Q: The target is phycocyanobilin lyase subunit beta from Nostoc sp.

Target sequence: MTNELINGVALADTPEKLVKAVQELALAKDVAAIPTLIAVFGYNNPTAAAIASTALVQLGEVAVPQLLTQIDDYNYGARAYSIRTLAAIADPRALDVLIDAAATDFAPSVRRAAAKGLGNLHWHKLEFPDNQTAPKKALETLLFISQDAEWSIRYAAIVGLQGLVNIPDLQQPIHTRLKEMLASDAEKAVRARILLAQSQ

Starting minibinder: GADVEALAAKLRKAIPKVADFVEFFVEDPEFRELLREGKLNPAIKRIMIEALIDELKEAVEEDEDGEFDDILDYSDEDLYNALEKILKE

A: The structures and outcomes discussed here all come from a structural model, so they are plausible predictions that no measurement has verified.

Q: What do F24E, F25I and E55Q do to the starting design?

A: Predicted affinity is higher, and this becomes the baseline. Phe24 lies against the target's Arg112 and Lys116, whereas Glu24 forms salt bridges with both. Ile25 keeps the contact with target Tyr155 and adds Trp151, while Gln55 gains hydrogen bonds to target Trp151 and Glu187. A carboxylate suits that basic patch, but no single substitution can take the credit.

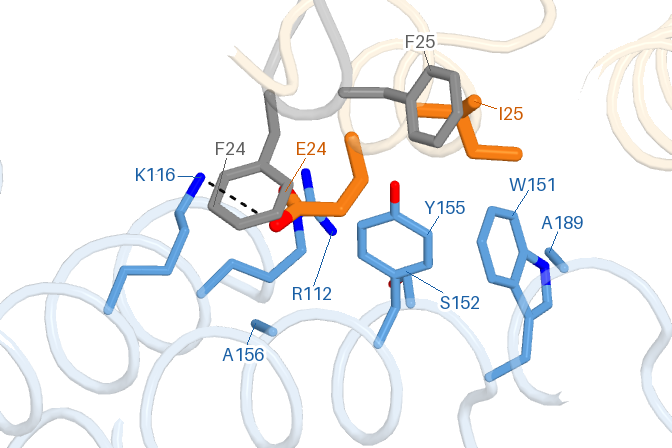
F24E and F25I near target Arg112, Lys116, Trp151 and Tyr155, with old side chains gray, new ones orange and target residues blue. Each close-up shows one of several predicted models, with close polar atoms joined by dashes; the text counts only contacts that most of the models share.

Q: What about E30N, L40K and M48Y?

A: They are predicted to be deleterious and are dropped. Asn30 trades a salt bridge to target Arg193 for a hydrogen bond, and Lys40 loses leucine's contact with target Leu196. Tyr48 hydrogen-bonds to target Tyr155, but the binder's Asp28 stops doing so, suggesting that the larger ring disturbs an existing polar network.

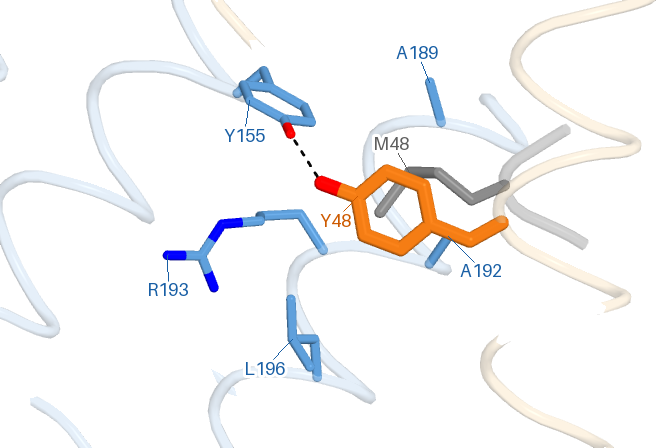
M48Y beside target Tyr155, Ala192 and Arg193.

Q: And F21Q alone?

A: It outperforms the baseline in silico and is kept. Phe21 touches only Trp151 on the target. Gln21 retains that contact, reaches Ser152 and hydrogen-bonds to Glu150 and Trp151, so this spot seems to reward an amide's ability to pair with polar groups.

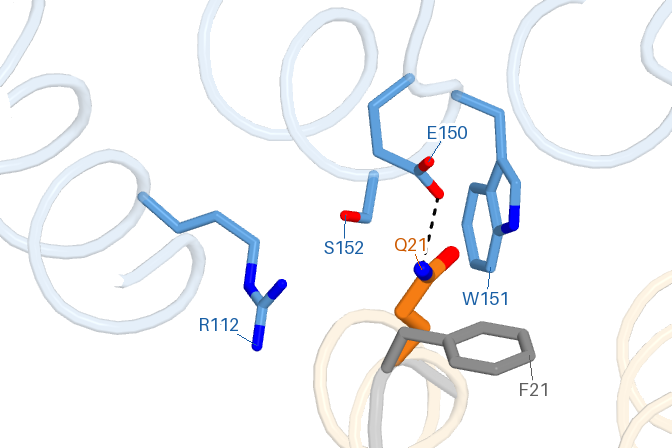
F21Q beside target Glu150, Trp151 and Ser152.

Q: How do D20Q, D28W and L34D fare?

A: Predicted affinity is far lower. The salt bridges from Asp20 to target Arg112 and from Asp28 to target Arg193 both vanish, and Asp34 gives up a hydrophobic contact with target Leu196. The binder shifts, with Trp28 now lying near target Arg112 and Tyr155. Its new contacts apparently cannot replace those anchors.

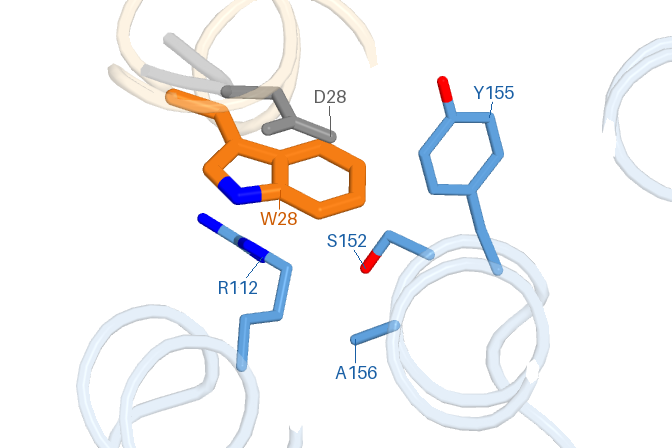
D28W near target Arg112, Ser152 and Tyr155, with the old binder laid onto the new pose.

Q: What happens with E30L?

A: It is predicted to be neutral, so Glu30 stays. Leucine gives up polar bonds to target Gln162 and Arg193 and rests against Leu196 and Gln200. Nonpolar contact may offset the loss.

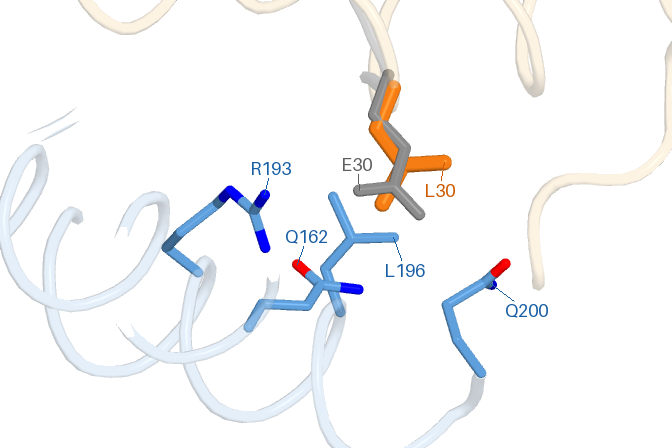
E30L among target Gln162, Arg193, Leu196 and Gln200.

Q: And E33R with I47L?

A: Predicted affinity is about the same, and the baseline stands. Binder position 33 makes no lasting target contact with either charge, and Leu47 meets target Lys188 and Ala192 just as isoleucine does.

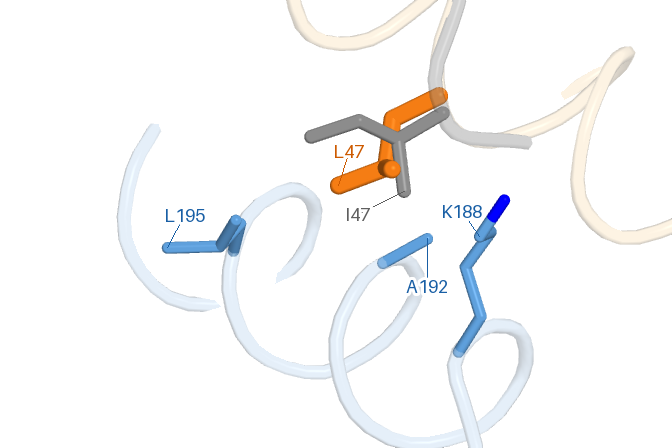
I47L beside target Lys188 and Ala192.

Q: What does I25W do?

A: It underperforms in silico. Tryptophan keeps target Trp151 and Tyr155 and adds Ala189, but the binder's Glu30 and Leu34 lose touch with target Leu196. The large ring may gain local contact at the expense of fit elsewhere.

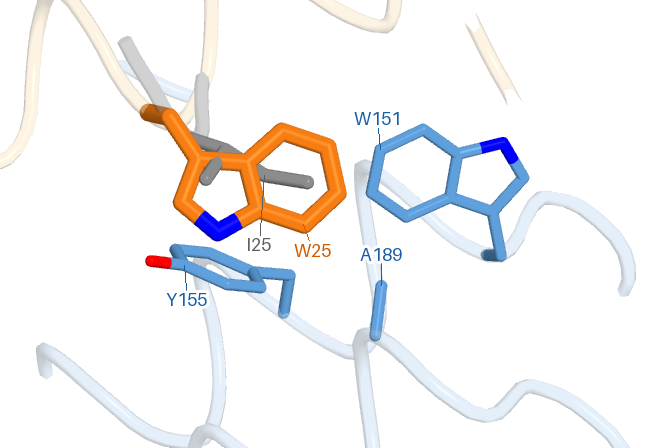
I25W beside target Trp151, Tyr155 and Ala189.

Q: How about D28W, I47E and Q55V?

A: The set is predicted to be strongly deleterious. The binder moves, and Trp28 has no stable partner, whereas Asp28 bonds to target Tyr155 and Arg193. Glu47 loses target Lys188, and Val55 cannot make glutamine's hydrogen bonds. Both trials containing D28W shift the pose, which casts suspicion on it, though neither isolates it.

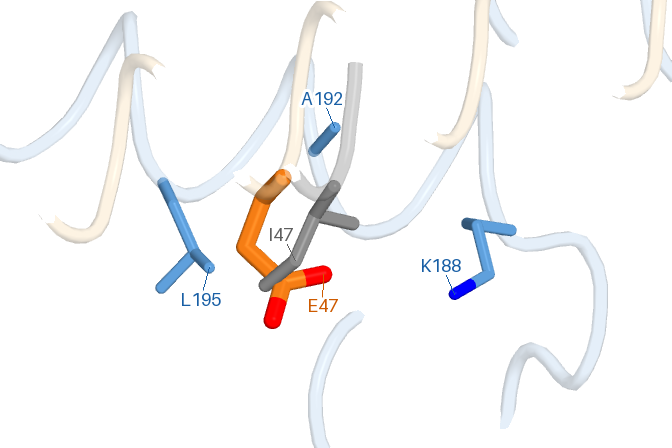
I47E near target Lys188, Ala192 and Leu195.

Q: What comes of D20E and E33R?

A: The pair is predicted to be neutral and is not kept. Glu20 preserves the salt bridge to target Arg112, and Arg33 again finds no partner. Charge seems to matter more than length at binder position 20.

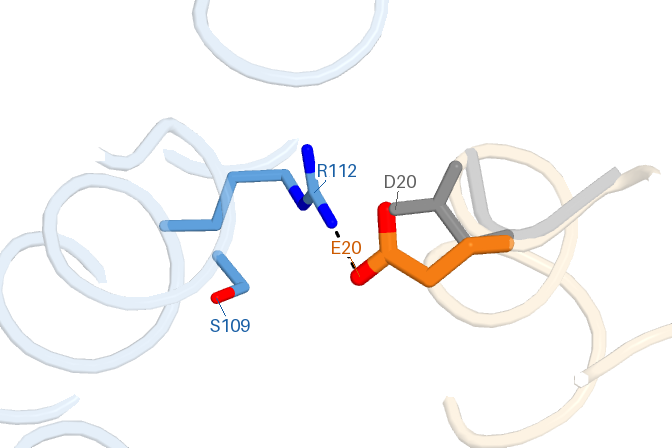
D20E beside target Ser109 and Arg112.

Q: And I25L with A51Q?

A: Predicted affinity is lower. Leu25 keeps isoleucine's partners, target Trp151 and Tyr155. Gln51 hydrogen-bonds to target Glu187, but the binder's Gln55 loses its own bond there, and its Asp54 loses a salt bridge to target Lys188. The longer side chain may be displacing its neighbors.

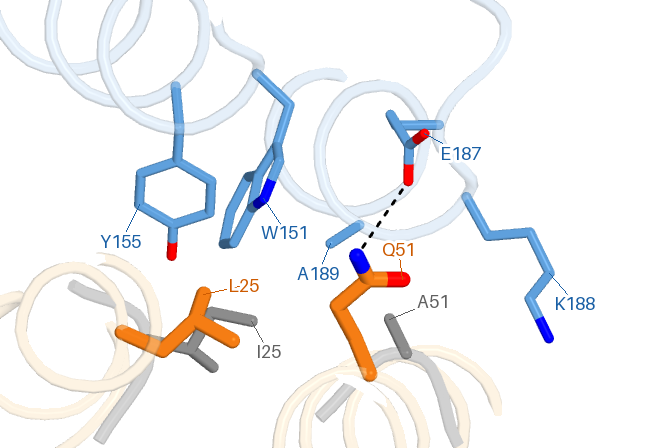
I25L and A51Q near target Trp151, Tyr155, Glu187 and Lys188.

Q: What about D20E, L34R and I47D?

A: They match the baseline in silico, so it stands. Glu20 still pairs with target Arg112. Arg34 keeps leucine's contact with target Leu196 and adds hydrogen bonds to that residue's backbone and to Ser199, while Asp47 loses target Ala192. Gains and losses may cancel.

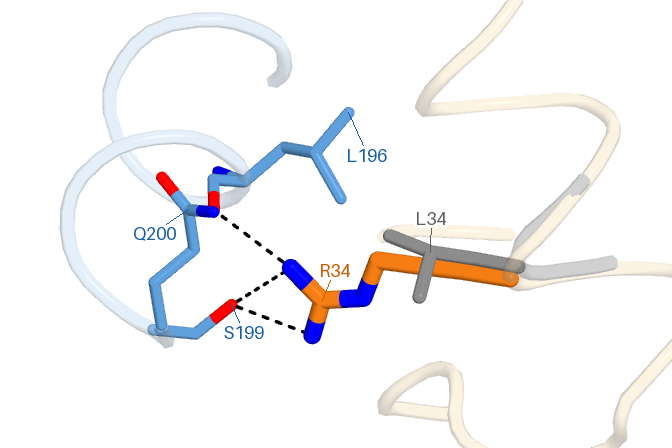
L34R beside target Leu196, Ser199 and Gln200.

Q: How do I47E, M48W and D54Y compare?

A: They underperform in silico. Glu47 only grazes target Ala192, and Tyr54 touches target Lys188 without aspartate's salt bridge. Trp48 hydrogen-bonds to target Tyr155 but loses methionine's contact with Arg193. Any of the three could contribute.

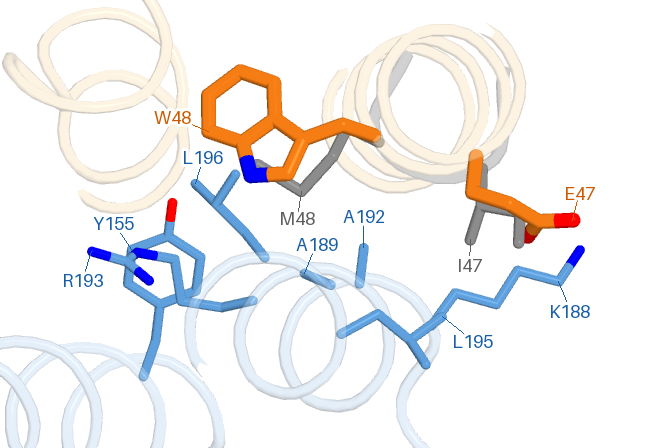
M48W and I47E near target Tyr155, Lys188, Ala192 and Arg193.

Q: What about I47L with A51G?

A: The pair is predicted to be beneficial and joins the baseline. Leu47 adds target Arg191 to its contacts with Lys188 and Ala192. Gly51 only brushes target Lys188 and Ala189, where alanine rests, and the binder's Ile25 now reaches Ala189. Since I47L is neutral alongside E33R, removing the methyl group may let neighbors settle closer, though A51G is not tested alone.

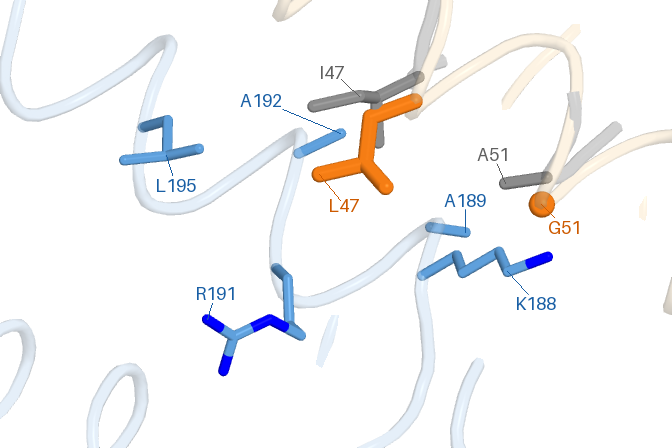
I47L and A51G near target Lys188, Ala189, Arg191 and Ala192.

Q: And Q21R, M48V and D54E?

A: Together they give lower predicted affinity. Arg21 exchanges a hydrogen bond to target Trp151 for a salt bridge to Glu150, and Glu54 still pairs with target Lys188. Met48 spans target Tyr155, Ala189, Ala192 and Arg193, whereas the shorter valine reaches only Ala192, a plausible source of the drop.

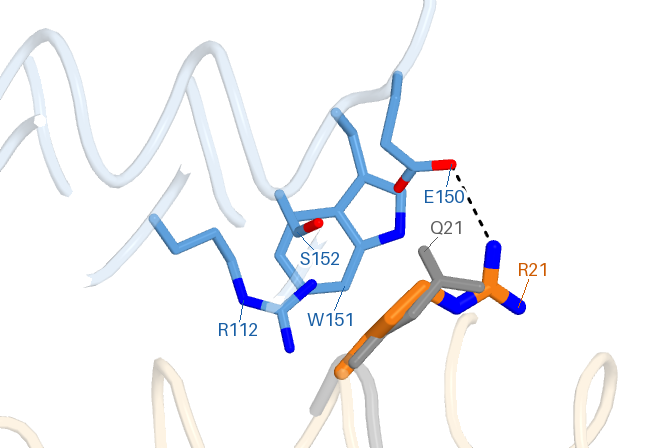
Q21R beside target Glu150, Trp151 and Ser152.

Q: What does G51I do?

A: It underperforms by a wide margin in silico. Isoleucine sits against target Lys188 and Ala189, but the binder's Ile25 loses Ala189, and its Leu47 loses Lys188 and Arg191. Bulk here probably wedges the surfaces apart, consistent with the trial containing A51Q.

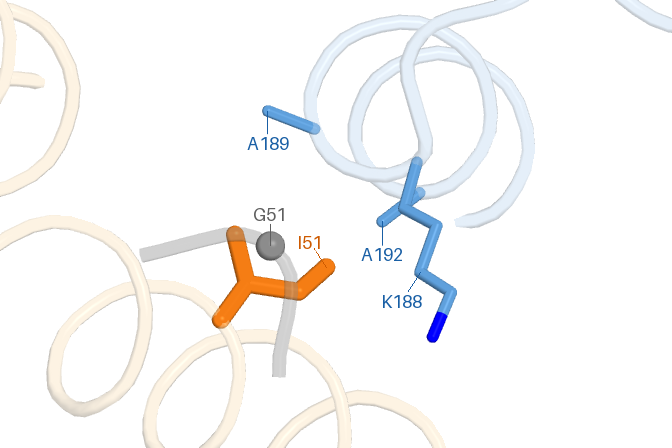
G51I facing target Lys188, Ala189 and Ala192.

Q: How about D20K, Q21I and V22I?

A: These are predicted to be deleterious. Lys20 brings a like charge toward target Arg112 and loses the salt bridge. Ile21 touches target Trp151 without glutamine's hydrogen bond, and Ile22 loses valine's faint contact with the same residue.

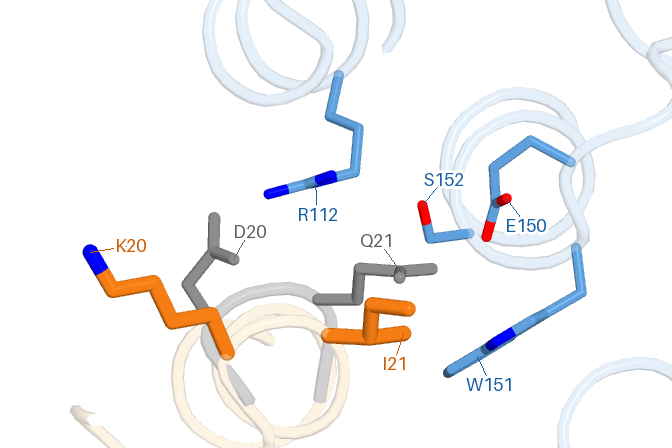
Q21I and D20K near target Arg112 and Trp151.

Q: And L47K?

A: Predicted affinity is essentially unchanged, so Leu47 stays. Lysine leaves target Lys188, Arg191 and Ala192 for Leu195. The contacts do not readily explain why this costs so little.

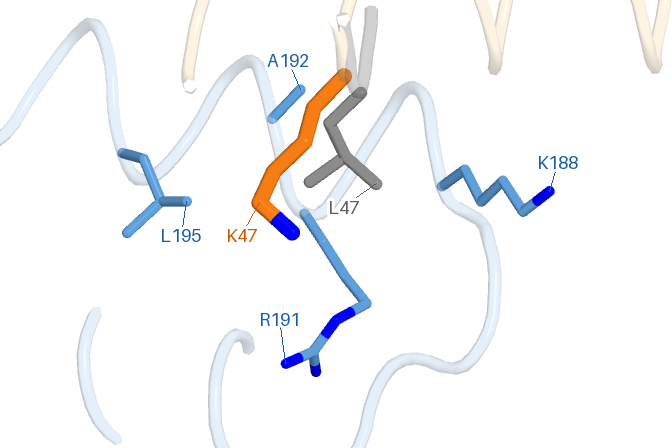
L47K near target Lys188, Arg191, Ala192 and Leu195.

Q: Which design is best overall?

A: The one carrying F21Q, F24E, F25I, I47L, A51G and E55Q, whose predicted affinity is far higher than the starting design's.

Its sequence: GADVEALAAKLRKAIPKVADQVEEIVEDPEFRELLREGKLNPAIKRLMIEGLIDQLKEAVEEDEDGEFDDILDYSDEDLYNALEKILKE

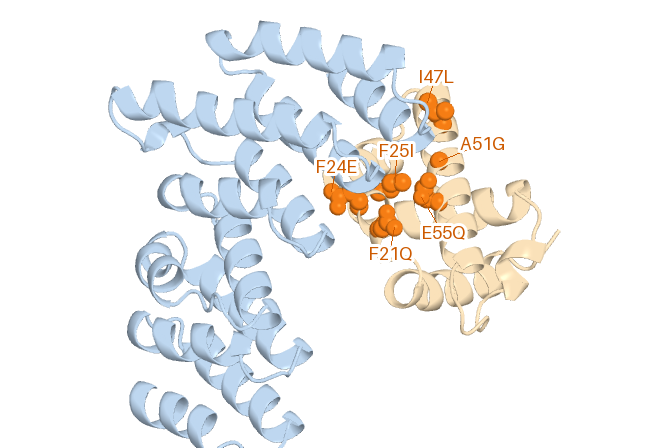
The final complex, with the target pale blue, the binder pale orange and side chains that differ from the start as orange spheres.

Q: What does this target want from a binder?

A: The predictions favor acidic side chains facing the target's basic ones: binder positions 20 and 24 at Arg112, 24 also at Lys116, 28 at Arg193 and 54 at Lys188. They also favor glutamines at 21 and 55, hydrogen-bonding around target Trp151.

Between these polar anchors, they favor medium-sized hydrophobic residues, with Ile25 and Met48 against target Tyr155, and Leu47 paired with a tiny Gly51 along the target helix bearing Lys188 and Ala192. The binder's Phe31, Leu34 and Ile44 cover target Leu196. Binder positions 30, 33 and 47 tolerate some variety.

The clearest things to avoid are bulk at 51 and tryptophan at 25. Combined substitutions also argue, less directly, against tryptophan at 28, losing the negative charge at 20, and aromatic or short side chains at 48.